Side-chain swaps in a nanobody against an archaeal thioredoxin

The target, a thioredoxin from Archaea: MIPLISPENIKKEERHRVFVWFTSPGCVPCRNLEPVMLRLYYHWRKKVDFLRISVDEYPEFAQENDITSVPTLVYYKDGKEVGRLDGIIKAEDIERLLKA

The starting nanobody: QVQLVESGGGLVQAGGSLRLSCAASGFISGILAEWWYRQAPGKEREWVAAINVASGATWYADSVKGRFTISRDNAKNTVYLQMNSLKPEDTAVYYCNVYKRVTFTRLPNYWGQGTQVTVSA

Structure prediction before any mutation:
């Protein structure tokens, strides 16, 4: 299960590689993405921290990170954003982003 | 559509106080968070204060902690910024921002036109 966490636990500069999944409870595309995210999480979790953030619970953090739609995936290396995905998200796009 | 109108800006001497207001109108359901930003001449717009509408939790930039207070009147859909102990460095155009849900997947930002705050030495 990808952990649902609060923003203060992200500590981007203390983490080598962090993949953040912005979600919302009423978001059907977010629910449809979950099986893909679980598969990738179990494959990558020893190299990449996977974190899940609710935009409904932490709208201030979502706004600060320019999240204007869900689902949105943001990938950080050593505290710097490497890239992000939104809209229609496919597994191969996520894998490409993780290998960047 | 949400319309935001800031008011309460003006000229004040250092050490003085101002209270800014931002009234939201139009399709105001689904507002999740509201912010105050400011932009001084020649500088980038910077975040000043934020409020989570549901929980009432607040956050402040380090430069204003202890001097500024954000609050919200939910019945009036109006957010306030009480600015005390003003310094010349606080001189800027102050903008309010609304982060709101419009669909299950879309959460756009709305911006006001800004109100000028000028703090004289």
């Amino acid at each position: 299960m990808i952990p649902l966490i609060s923003p203060e636990n992200i500590k981007k500069e203390e983490r080598h590689r962090v993949f953040v999944w912005f979600t919302s409870p009423g978001c059907v595309p977010c629910r449809n993405l979950e099986p893909v995210m679980l598969r990738l999480y179990y494959h990558w979790r020893k190299k990449v921290d996977f974190l899940r953030i609710s935009v409904d619970e932490y709208p201030e953090f979502a706004q600060e990170n320019d999240i204007t739609s869900v689902p949105t995936l943001v990938y950080y290396k050593d505290g710097k954003e490497v890239g992000r995905l939104d809209g229609i998200i496919k597994a191969e796009d996520i894998e490409r982003l993780l290998k960047a | 559509q949400v319309q935001l109108v800031e008011s309460g800006g003006g000229l004040v001497q250092a050490g003085g106080s101002l209270r800014l207001s931002c009234a939201a109108s139009g399709f105001i359901s689904g507002i999740l968070a509201e912010w105050w930003y400011r932009q001084a001449p020649g500088k980038e717009r910077e975040w000043v204060a934020a409020i989570n509408v549901a929980s009432g939790a607040t956050w402040y930039a380090d430069s204003v902690k202890g001097r500024f207070t954000i609050s919200r009147d939910n019945a009036k859909n109006t957010v306030y910024l009480q600015m005390n102990s003003l310094k010349p460095e606080d001189t800027a155009v102050y903008y309010c921002n609304v982060y709101k849900r419009v669909t299950f997947t879309r959460l756009p930002n709305y911006w006001g036109q800004g109100t000028q705050v000028t703090v004289s030495a």

The site combines the target's loop residues S24 to C27, V55, D56 and I67 to V70 with its helical residues P29, P59, E60, A62 and Q63. The nanobody's CDR1 and CDR2 gather around P59 and E60, while CDR3 reaches from Q63 across the loops. Both chains are numbered sequentially, without an antibody numbering scheme.

All structures and changes in binding described here come from computation, not experiment. Each variant is made from the working design, the best so far, and compared with it. Swapped residues always belong to the nanobody.

The first swap is N52L in CDR2, where the asparagine rests against the target's P59 and hydrogen-bonds to E60. It is predicted to diminish binding. Leucine touches both residues but cannot donate a hydrogen bond, so the E60 carboxylate probably suffers from losing a polar partner.

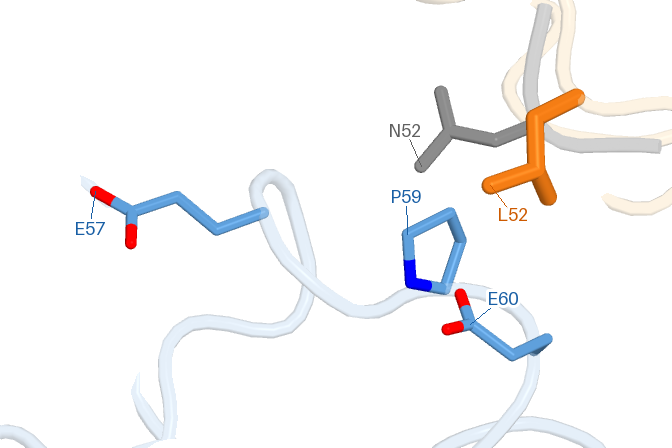
N52L near the target's E57, P59 and E60, with the old side chain gray, the new one orange and the target's residues blue. Each close-up shows one of several predicted models, with close polar atoms joined by dashes; the discussion ignores those that don't recur across predictions.

L107R alters a CDR3 leucine that nestles among the target's V55, T68, S69 and V70, with a backbone hydrogen bond to T68. Affinity is expected to fall sharply. The model cannot place this variant reliably, so its contacts are unknown, but burying a charge between valines is likely to be costly.

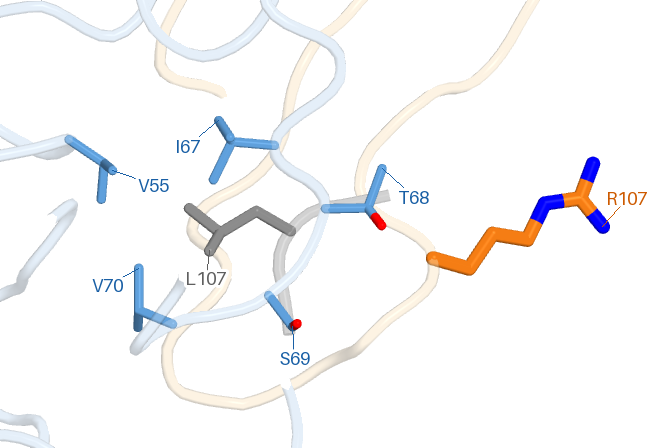
L107R, overlaid on the earlier pose, with the target's V55 and I67 to V70.

Y99F removes the hydroxyl from a CDR3 tyrosine that lies against the target's P59, A62 and Q63 and hydrogen-bonds to the backbone of I67. The swap is predicted to be damaging. The ring keeps its contacts, and the nanobody's W35 gains a hydrogen bond to Q63, but the link to I67 is gone. That suggests the hydroxyl is a useful anchor.

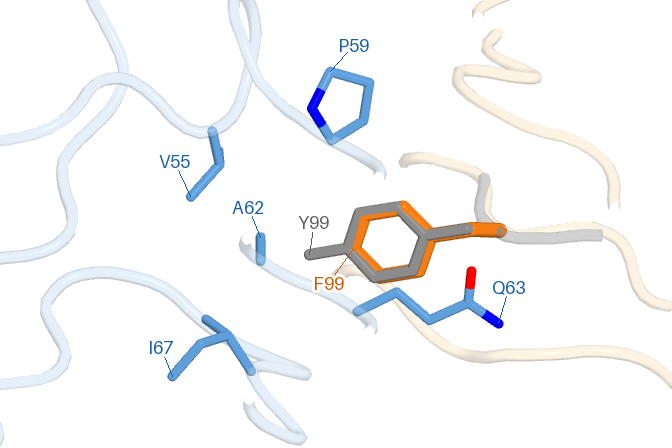
Y99F with the target's V55, P59, A62, Q63 and I67.

Next, F104L and N109Y are combined in CDR3. F104 sits against the target's G26, and N109 hydrogen-bonds to Q63. The pair is predicted to be tolerated, with binding about unchanged. L104 only grazes G26, C27 and V70, while Y109 contacts Q63 and T68 and hydrogen-bonds to D66. The nanobody's W35 also gains a hydrogen bond to Q63 as its framework residue Y37 loses one. Gains and losses may cancel, and neither swap is kept.

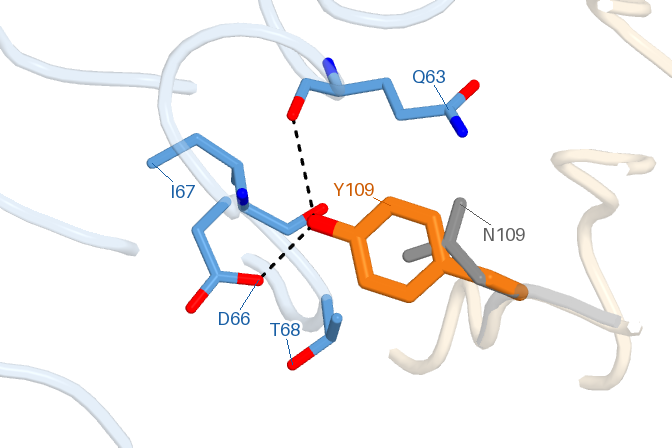
N109Y with the target's Q63, D66, I67 and T68.

In CDR1, W35Y replaces a tryptophan that spans the target's P59, E60 and Q63. This is expected to reduce affinity greatly. No dependable complex emerges; perhaps tyrosine cannot reproduce the shape of the broad indole ring.

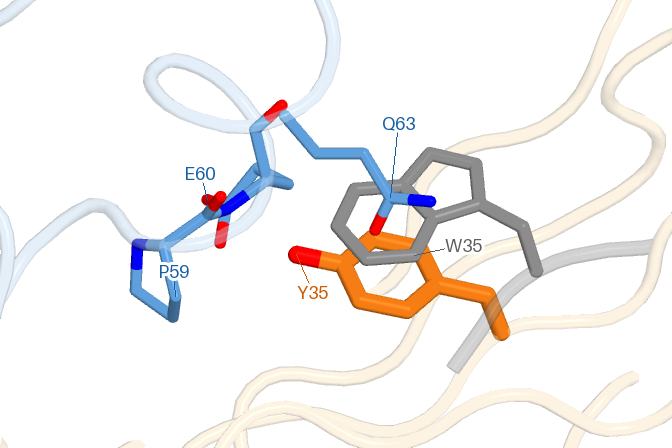
W35Y with the target's P59, E60 and Q63.

W35H puts histidine in place of the same tryptophan. It is predicted to diminish binding, though less than tyrosine does. H35 touches E60 and hydrogen-bonds to Q63 but does not reach P59, and the nanobody's Y37 loses its bond to Q63. Histidine shares tryptophan's ring NH, which may explain why it is the milder substitute despite being smaller.

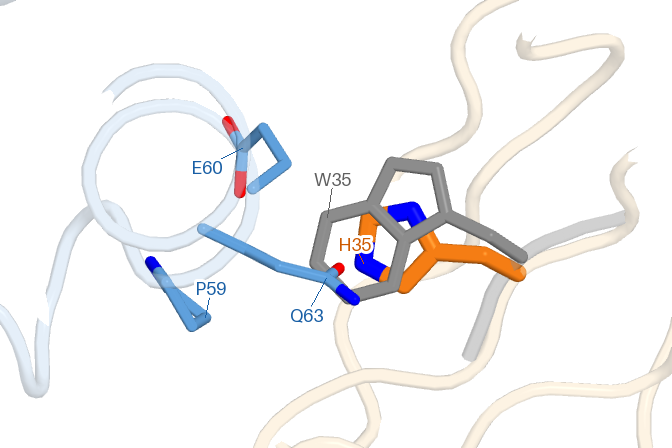
W35H with the target's P59, E60 and Q63.

L32F with Y99Q changes a CDR1 leucine touching the target's P59, along with the tyrosine that covers P59, A62 and Q63. The combination is predicted to be highly damaging, and its placement is uncertain. Losing the tyrosine ring is a plausible cause, but phenylalanine could also crowd P59.

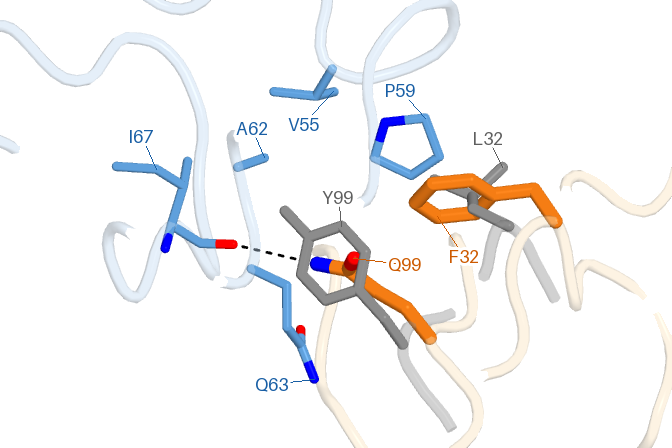
Y99Q and L32F with the target's V55, P59, A62, Q63 and I67.

Another variant pairs L107G with N109S, removing the leucine between the target's V55 and V70 and shortening a hydrogen-bond partner of Q63. A large drop in affinity is expected, and the model finds no convincing fit. Glycine would leave a cavity and loosen the loop, though the serine may share the blame.

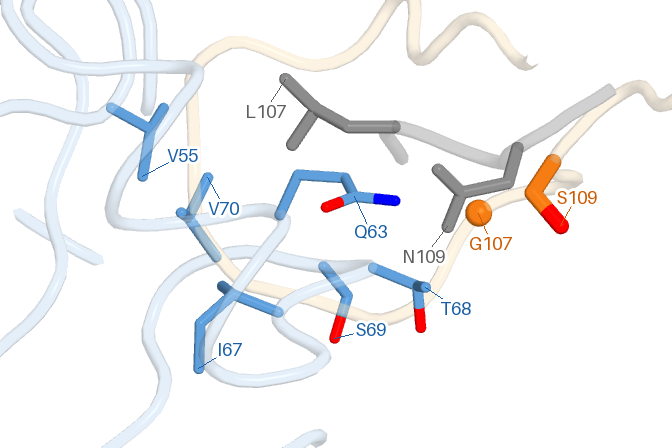
L107G and N109S, overlaid on the earlier pose, with the target's V55, Q63 and I67 to V70.

L107Q gives that same niche between the target's valines an uncharged, polar side chain. It is predicted to diminish binding severely, again without a trustworthy structure. Together with the arginine result, this suggests that the niche rejects polarity even without a charge.

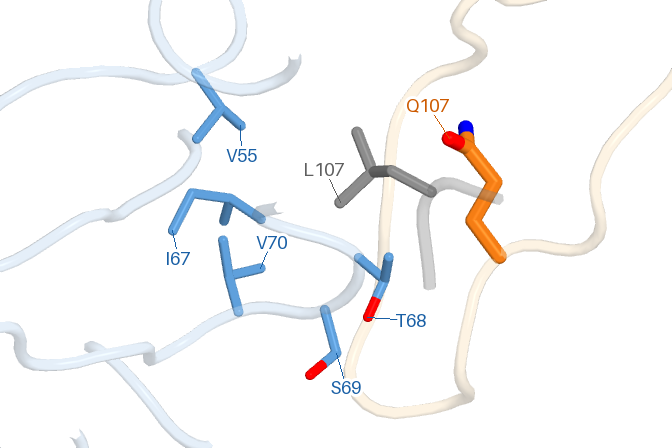
L107Q with the target's V55 and I67 to V70.

T105F changes a CDR3 threonine that touches the target's P29 and forms a backbone-to-backbone hydrogen bond with V70. The predicted damage is large. No binding arrangement is well supported, but with the two backbones so close, there may be little room for a rigid ring.

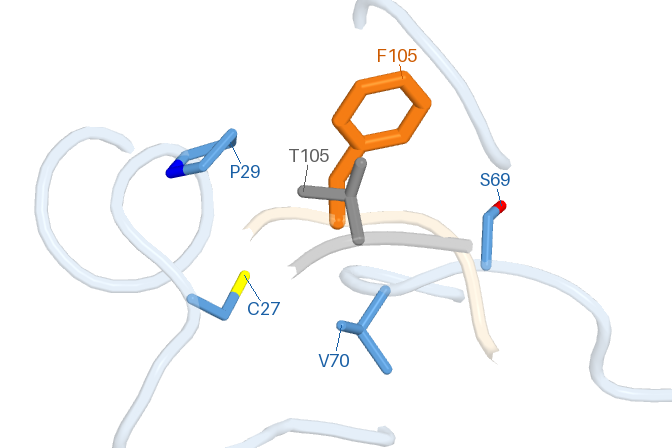
T105F with the target's C27, P29, S69 and V70.

L32H and Y99L return to the leucine and tyrosine that both contact the target's P59. Together they are expected to reduce affinity steeply, and the model cannot settle on a complex. L99 would lack both the ring and the hydroxyl that reaches I67, but its effect cannot be separated from that of H32.

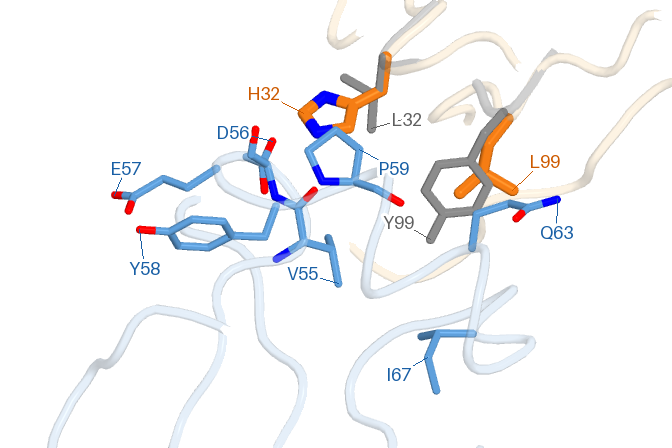
Y99L and L32H, overlaid on the earlier pose, with the target's V55 to P59, Q63 and I67.

With T105L, the threonine beside the target's P29 and V70 becomes leucine. This is predicted to be very damaging and leaves the binding mode unresolved. As with phenylalanine, a bulky hydrophobic group may disturb the close approach of the backbones.

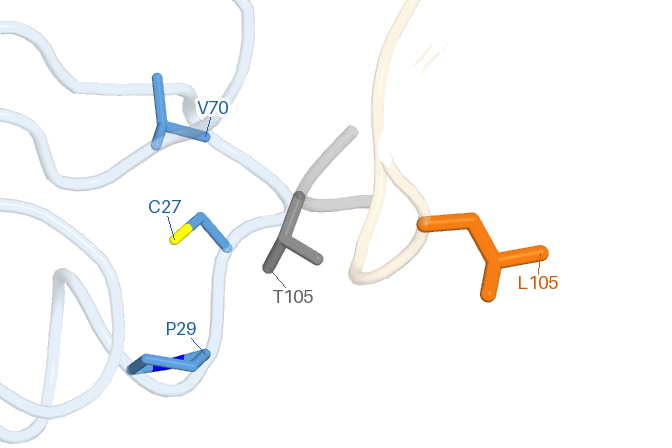
T105L, overlaid on the earlier pose, with the target's C27, P29 and V70.

T105Q changes that threonine again, while N109L replaces the asparagine bonded to the target's Q63. The pair is predicted to diminish binding, less drastically than T105F or T105L. Q105 preserves the P29 contact and the backbone bond to V70, perhaps because a flexible polar chain can turn toward water. L109 touches Q63 without hydrogen-bonding to it. Either swap could account for the loss.

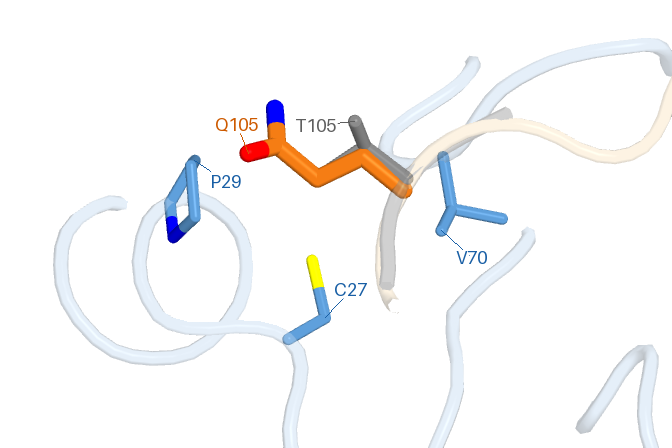
T105Q with the target's C27, P29 and V70.

A33M and F104D alter a CDR1 alanine touching the target's P59 and the phenylalanine against G26. This variant is predicted to boost binding. M33 extends across P59 and E60, and D104 still contacts G26. The nanobody's W35 gives up its E60 contact and gains a hydrogen bond to Q63, while Y37 loses its own. Methionine may fill spare space, and aspartate may suit an exposed spot, but neither is tested alone. Both enter the working design.

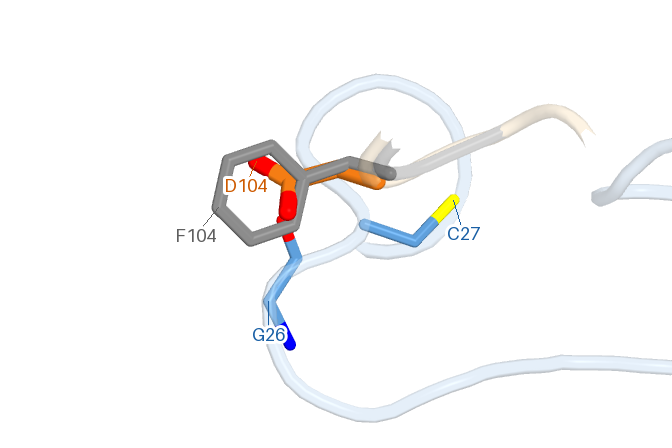
F104D with the target's G26 and C27.

On this new background, Y99F removes the hydroxyl bonded to the target's I67, and L107V shortens the leucine between V55 and V70. Affinity is expected to drop heavily, and no reliable structure results. Y99F alone was less harmful on the starting design, hinting that valine adds to the damage by underfilling the niche.

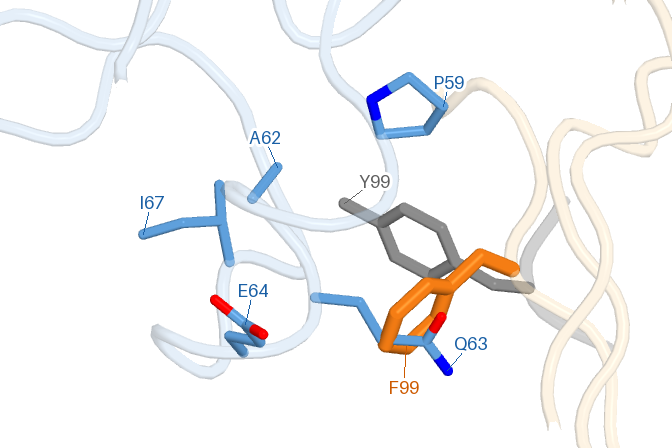
Y99F, overlaid on the earlier pose, with the target's P59, A62, Q63, E64 and I67.

Y99D puts a short acid in place of the tyrosine lying over the target's P59, A62 and Q63. It is predicted to be severely damaging, with no credible placement. Aspartate would bring charge to a partly nonpolar surface and could not donate the hydrogen bond to I67.

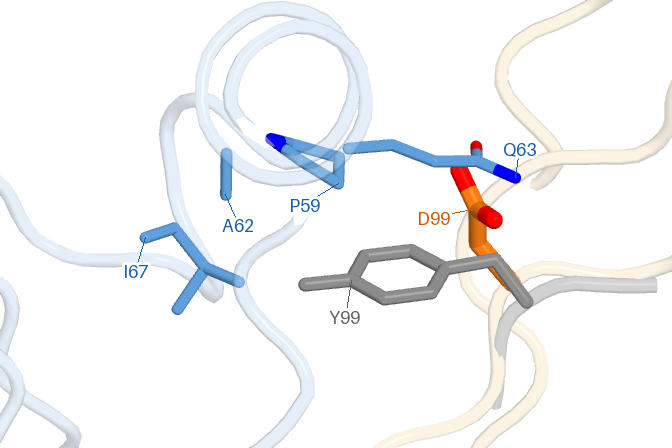
Y99D, overlaid on the earlier pose, with the target's P59, A62, Q63 and I67.

R101Q is paired with L107P. R101, in CDR3, starts out with a hydrogen bond to the target's S24 and a salt bridge to D56, and L107 has its backbone bond to T68. The variant is predicted to diminish binding greatly, and its contacts cannot be assigned. Glutamine cannot form a salt bridge, and proline has no backbone NH to donate, so either could be responsible.

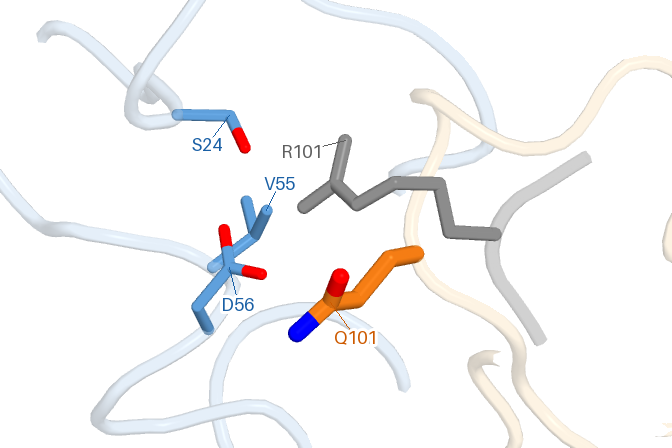
R101Q, overlaid on the earlier pose, with the target's S24, V55 and D56.

L107F places an aromatic ring where leucine meets the target's V55, T68, S69 and V70. It is expected to enhance affinity. F107 keeps the V55, T68 and V70 contacts and the backbone bond, and touches S24 instead of S69. Its neighbors gain too: Y99 reaches the target's V55, T105 reaches C27, and R101 hydrogen-bonds to the backbone of P25. A larger nonpolar side chain apparently fills the niche better and helps seat the loop. The swap is kept.

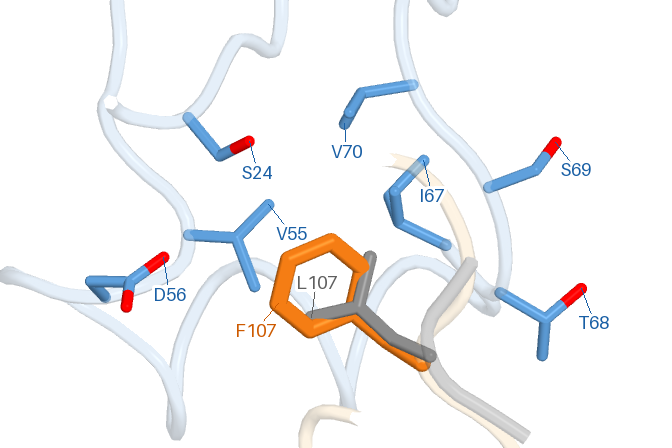
L107F with the target's S24, V55, D56 and I67 to V70.

The best design overall carries A33M, F104D and L107F. It is predicted to bind far better than the start, although confidence in its modelled interface is only moderate.

Its sequence: QVQLVESGGGLVQAGGSLRLSCAASGFISGILMEWWYRQAPGKEREWVAAINVASGATWYADSVKGRFTISRDNAKNTVYLQMNSLKPEDTAVYYCNVYKRVTDTRFPNYWGQGTQVTVSA

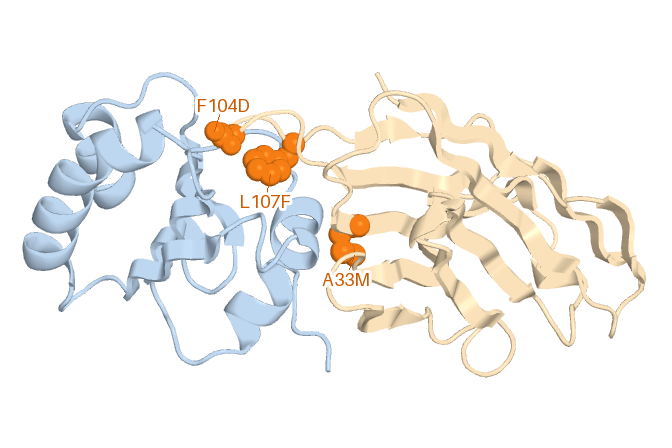
The final complex, with the target pale blue, the nanobody pale orange and the side chains that differ from the start as orange spheres.

For this target, the predictions favor a large nonpolar side chain at nanobody position 107, with phenylalanine the best tried, between the target's V55 and V70. They favor tyrosine at 99, for both its ring and its hydroxyl, tryptophan at 35 beside the target's Q63, and a hydrogen-bond donor at 52 facing E60. Threonine is preferred at 105, where the backbones meet. M33 and D104 are favored as a pair, and position 109 appears to allow some variation. L32 and the R101 salt bridge to the target's D56 are sensible to retain, though neither is tested separately.

The predictions argue against polar or charged residues at 107, and probably small ones or proline too. They also disfavor bulky hydrophobic residues at 105, smaller rings at 35, and giving up the hydrogen bonds to the target's E60 and I67.